The target is a NUDIX hydrolase from Heliorestis, or possibly one domain of it. The site is a largely nonpolar patch of beta strands, bordered by a helix and loops, and the binder is a 63-residue minibinder that lays two helices against it.

Target sequence: MFRHRMRAAAILVNAQKQVLLIHHRHPRRQYHWLSPPGGGVEKGETIFEAAEREMLEECNLHCKAQKLLYVVEWLDEVRKIHHLELYIQVQYLAGTLQKGRDPEVDEKDQMIFDCFFMTEKEIRAAILPVYPTILRNQFWQDYERNFQNHQVYLGREVEEL

Starting binder: MSIRKEIANALADALYKFRNNKEAYNILFKYFYLFMGSIDMSDEELREFLEKLKELRKELESQ

A model of the two together, with the target as the first chain:
């Protein structure tokens, strides 16, 4: 029987058409990737509240959640985990971008290596894997259409290794 | 537009609309989970799901 894990992630695009991404690093495996800020949905909070909280925790930014943009799932058949990734549009309100830190983890074991804004061109040219993979393609068309009638459910995503 | 696309958009819109009403949000989120588990549903079954979702939203809006 599969257990469910749910992650709410925030999509923030600034006035220069750059999306905020976290450079994640596995501390003991030399595995790096880029993805929007996010984390687990806590008991009693909505996915929108989780996205707002994670932006403050990971990036020091106060944001207001707007709408659910994308749903991505993947199955870890070895561990029997059904992962659900929920991408929430957010609007910047206040704060200065500053990389977050997990206070319970030593500096060498921190998974957040860096955070920064990236353009479409930079994302398409990135050597590191970028998740969700729609950020390299259809995302920018959806953004230009103000997410009108876009594909919300993207199905099962395969990790690029 | 495919029926799955229509359902997903309707669910996303409803979740946002009711984000400040915990009871309504939780009911809609259960529908969202049912949709995620519906990978083998036929088009007819999906249309029925969409109609049930519309009826549910109407009920929640009237409260």

All structures and binding changes described here are computational predictions, not experimental observations. Mutations always refer to the binder, and each mutant is built from and compared with the running best, initially the starting binder.

Y16F+F32S is predicted to make the binder far less sticky toward the target. Y16 originally lies against target F48, Q66 and K67, and F32 against L68, V71 and L86. The mutant has no reliable modelled pose. Putting a small polar serine into a greasy patch is a plausible cause, but neither mutation is isolated, and both are dropped.

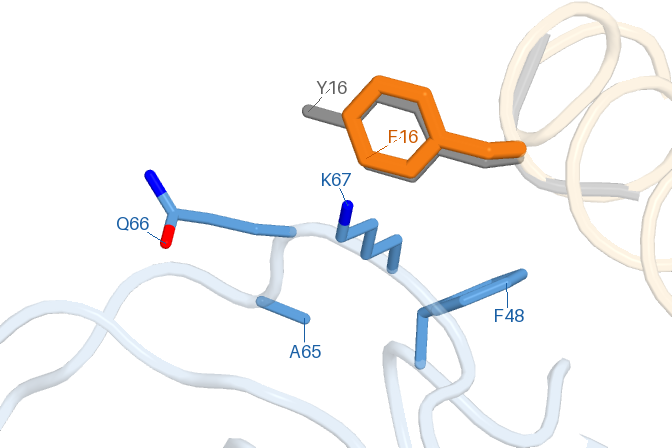
Y16F overlaid on the earlier pose near target F48, A65, Q66 and K67, with the old side chain gray, the new one orange and target residues blue. The close-ups each come from a single predicted structure, whose polar contacts are dashed; the description keeps to bonds found in a majority of the models.

F32L+G37K, placed in the running best, shifts predicted binding favorably. Leucine stays nonpolar, keeping target L86 while exchanging L68 and V71 for M6. K37 grazes target H4, where glycine had no stable contact. On the first helix, binder R4 gains a salt bridge to E73 and a hydrogen bond to Y153, while K5 and A8 lose contacts. The credit cannot be divided, and both mutations are carried forward.

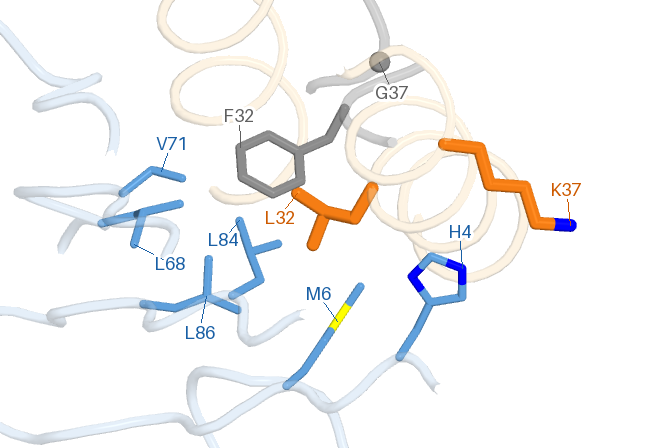
F32L+G37K with target H4, M6, L68, V71, L84 and L86.

If we introduce Y33E, we see tighter predicted binding. The tyrosine rested against target M6, which glutamate hardly reaches, and binder M36 trades its packing against H82 for a backbone hydrogen bond to it. The helix may settle better without the ring, though the contacts do not establish this. Y33E joins the running best.

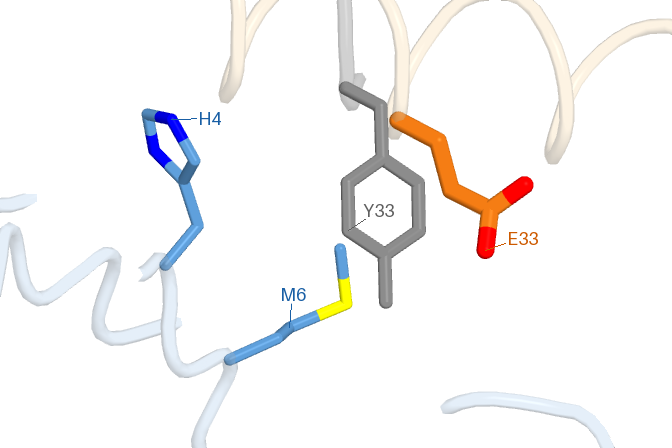
Y33E with target H4 and M6.

Y25V leaves the modelled binder about as sticky as before. Valine still meets target T46 and F48 but cannot make tyrosine's hydrogen bond to the I47 backbone. Contacts elsewhere come and go, including a new one between binder K22 and T46, and may offset the loss. We keep Y25.

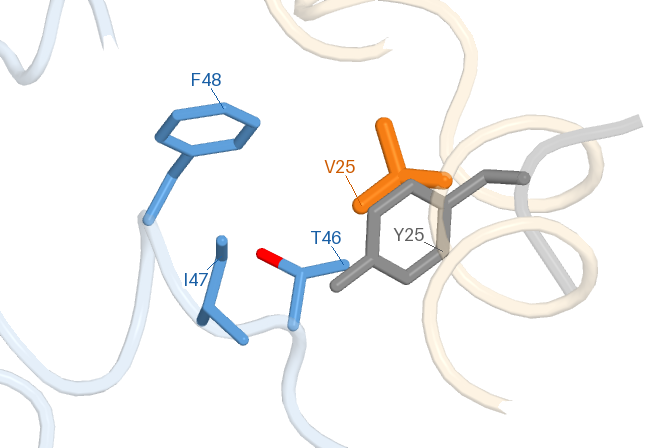
Y25V with target T46, I47 and F48.

L15A shifts predicted binding sharply for the worse. Both leucine and alanine touch target F48, so the partner is unchanged. A lone methyl group probably covers much less of that ring and may also support the binder's own core less well. L15 stays.

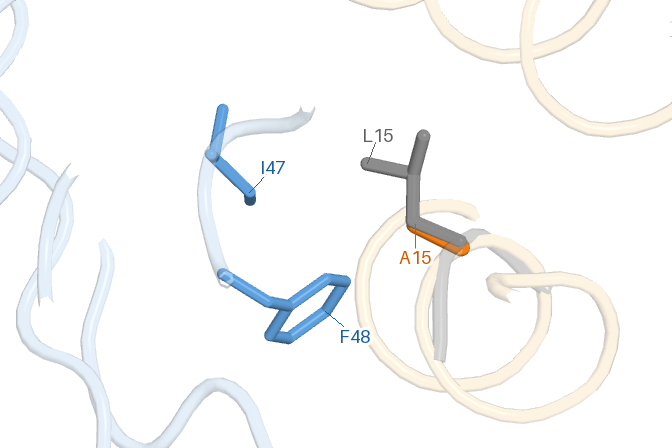
L15A with target I47 and F48.

With L32V, we see looser predicted binding. In the running best, L32 nestles against target M6 and L84, whereas the shorter valine only brushes them. Being nonpolar is evidently not enough: the side chain seems to need reach too, so leucine remains.

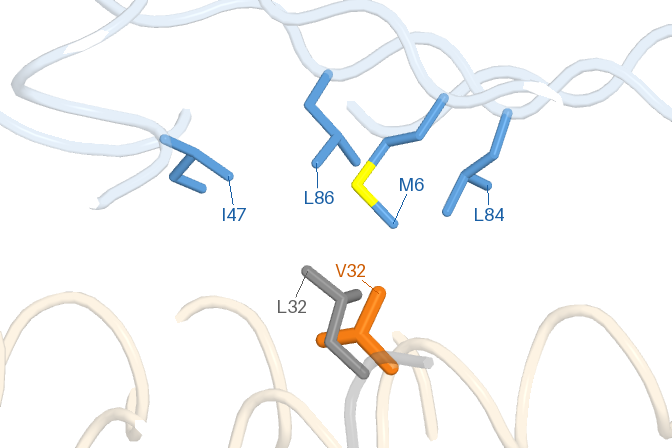
L32V with target M6, I47, L84 and L86.

K5I is predicted to make the binder less sticky. Isoleucine keeps lysine's contact with target Y153 and adds Q151, while binder A12 gains V152 and F35 loses L84. That loss may matter, or this loop may suit a flexible, charged side chain better. The mutation is discarded.

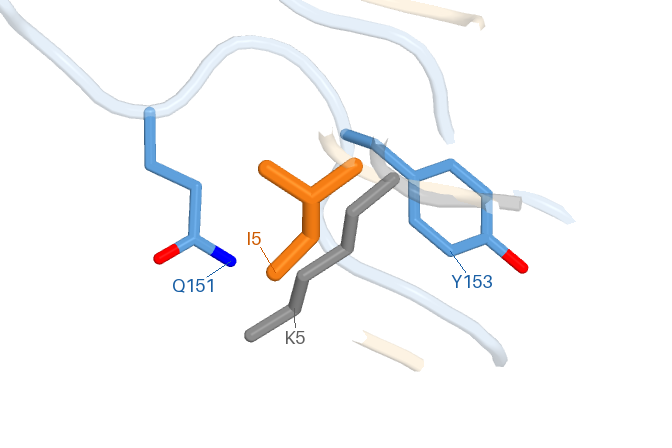
K5I with target Q151 and Y153.

A12I moves predicted binding in the unfavorable direction. Alanine touches target L68, and isoleucine extends to V71 and V152 as well. However, binder L15 loses F48 and F35 loses Y153, suggesting that the extra bulk props the binder away from other partners. We keep A12.

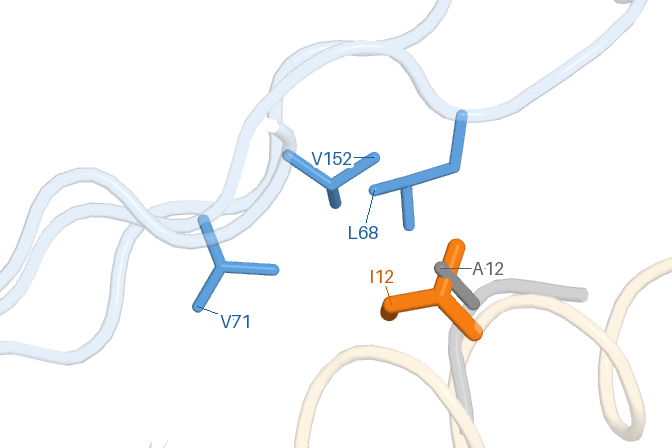
A12I with target L68, V71 and V152.

Introducing Y16W gives tighter predicted binding. Tryptophan preserves tyrosine's contacts with target F48, Q66 and K67 and also reaches A65. Its broader ring probably covers more of the surface where the target's helix meets a strand, with no contact lost elsewhere. This mutant becomes the running best.

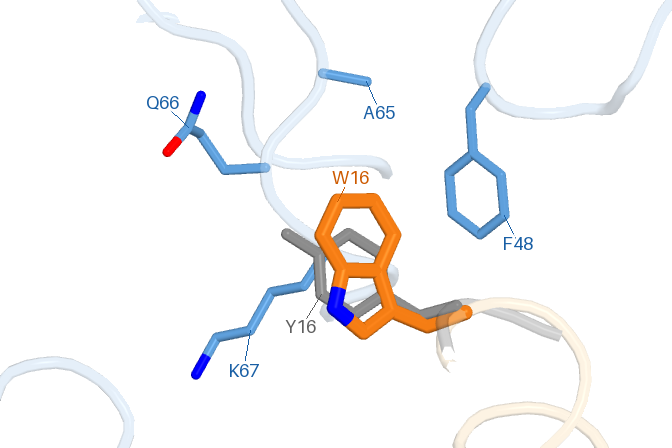
Y16W with target F48, A65, Q66 and K67.

Y25H+L32V renders the modelled binder much less sticky. Histidine retains tyrosine's contact with target T46 and its hydrogen bond to the I47 backbone. Valine keeps M6 but loses L84, as does binder F35, and a new salt bridge from binder K22 to E49 does not rescue the mutant. L32V was already unfavorable alone, but histidine's share is uncertain. Neither is kept.

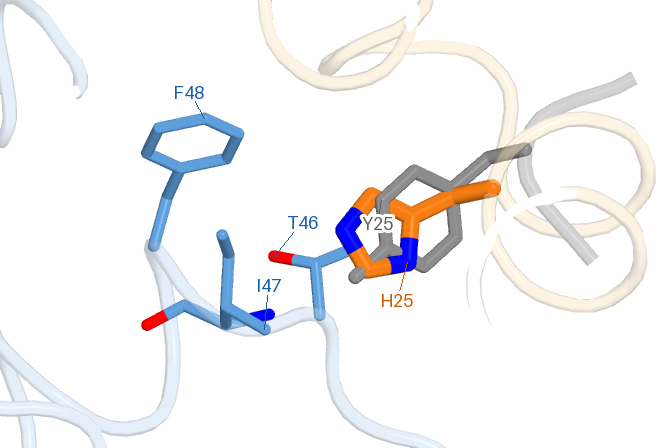
Y25H with target T46, I47 and F48.

K5F, placed in the running best, shifts predicted binding unfavorably. Phenylalanine touches target Q151 and Y153, just as lysine now does, so the contacts do not explain the decline. Since isoleucine also fared worse, lysine's charge or flexibility may be useful here, and it stays.

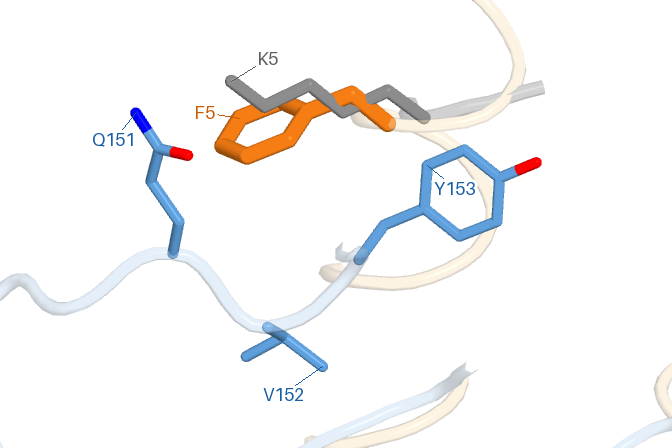
K5F with target Q151, V152 and Y153.

If we introduce M36N, predicted binding holds roughly steady. Methionine lies against target H4, R5, M6 and L84, while its backbone hydrogen-bonds to H4 and H82. Asparagine keeps those bonds and the L84 contact, replacing the other packing with hydrogen bonds to H82 and the R5 backbone. The exchange appears even, and M36 is retained.

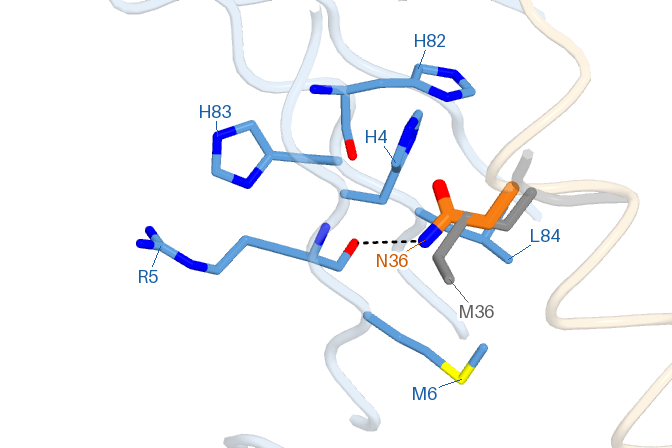
M36N with target H4, R5, M6, H82, H83 and L84.

N9K+K37Y makes little difference to the binder's predicted stickiness. N9 hydrogen-bonds to the backbone of target Y153, whereas lysine only skims V152. Tyrosine at 37 meets H4, as lysine did. New contacts from binder A8 to V71 and L32 to L86 may compensate for the missing bond. The pair is not adopted.

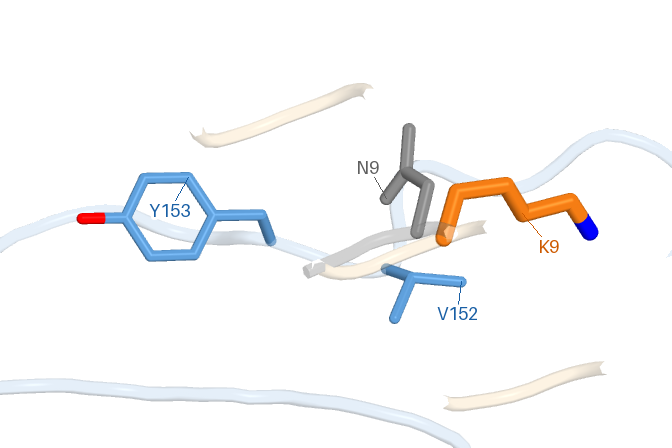
N9K with target V152 and Y153.

R4N+L32R shifts predicted binding very unfavorably, leaving no trustworthy pose. R4 had formed a salt bridge with target E73 and leaned on Y153, while L32 sat against M6 and L84. Asparagine lacks the charge for that bridge, and arginine would bring a charge into a nonpolar patch. Either could be responsible, and both are rejected.

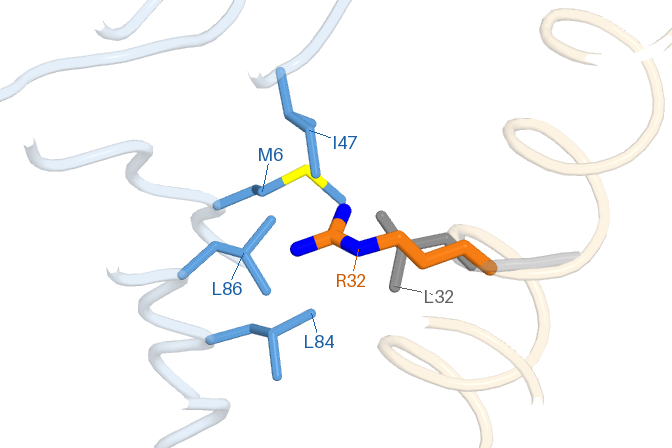
L32R overlaid on the earlier pose near target M6, I47, L84 and L86.

With I39Q, we see about the same predicted binding. Isoleucine, in a binder loop, contacts target L75, H82 and R156. Glutamine keeps H82, gives up L75 and hydrogen-bonds to E73 and R156. This mixed surface seems to accept either kind of side chain, and I39 remains.

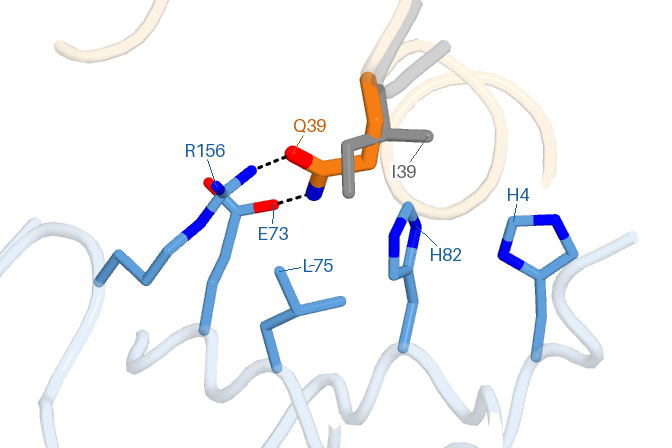
I39Q with target H4, E73, L75, H82 and R156.

N9L leaves the modelled binder no more or less sticky, to a first approximation. The hydrogen bond to the backbone of target Y153 gives way to a nonpolar contact with V152, apparently of similar worth. We keep N9.

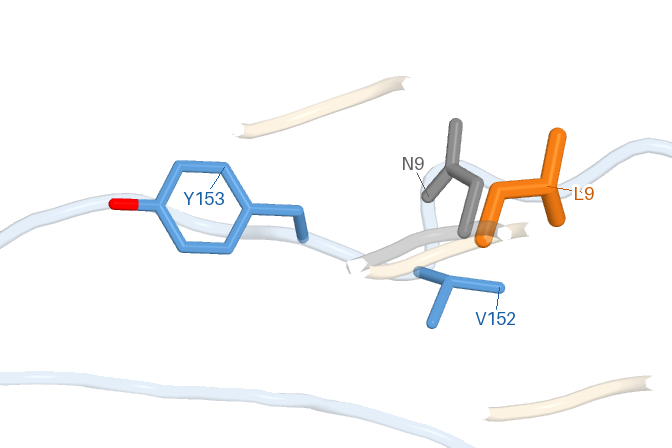
N9L with target V152 and Y153.

K37Y on its own leaves predicted binding about where it was. Lysine and tyrosine both rest against target H4, suggesting that this contact does not depend on a positive charge. The running best is unchanged.

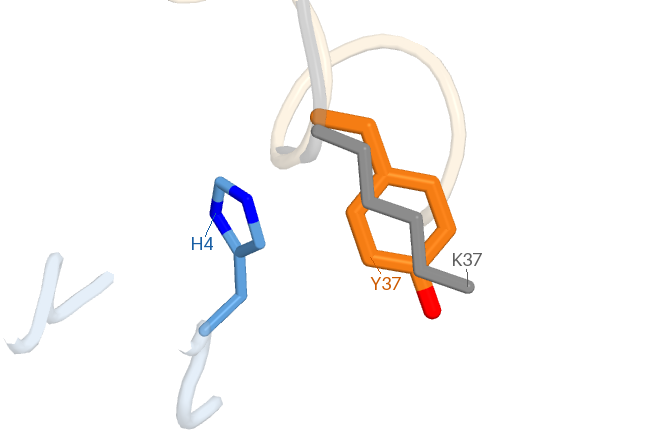
K37Y with target H4.

The overall best carries Y16W+F32L+Y33E+G37K. It is predicted to bind far better than the starting design, with a confidently modelled interface.

Final binder: MSIRKEIANALADALWKFRNNKEAYNILFKYLELFMKSIDMSDEELREFLEKLKELRKELESQ

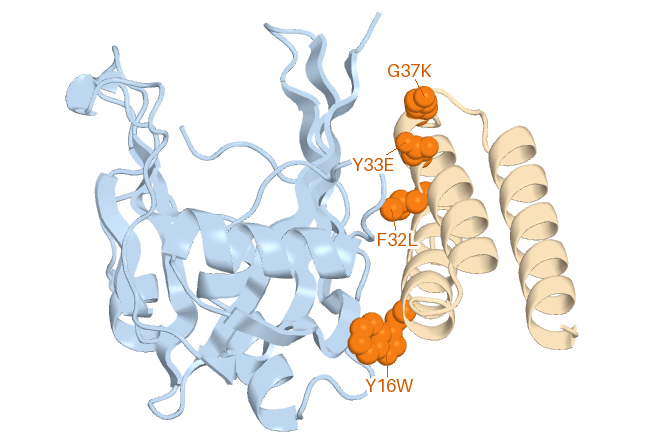
The final complex, with the target pale blue, the binder pale orange and side chains that differ from the start as orange spheres.

The predictions favor a binder that covers this target's nonpolar surface with well-fitted side chains. Around target F48, they favor leucine at binder position 15 and a broad aromatic ring at 16, where tryptophan does best. Position 32 suits leucine, long enough to reach M6 and L84, while position 12 is better left small against L68. Binder F29 and F35 add nonpolar contacts, though neither was varied.

At the edges, the predictions favor lysine at 5 and glutamate over tyrosine at 33. The salt bridge from binder R4 to target E73 looks worth preserving, although it was never tested alone. Positions 9, 36, 37 and 39 tolerate some changes in chemistry, and 25 accepts valine. The changes to avoid are shortening 15 or 32, crowding 12, making 5 hydrophobic and, on the evidence of paired mutations only, making 32 polar or charged.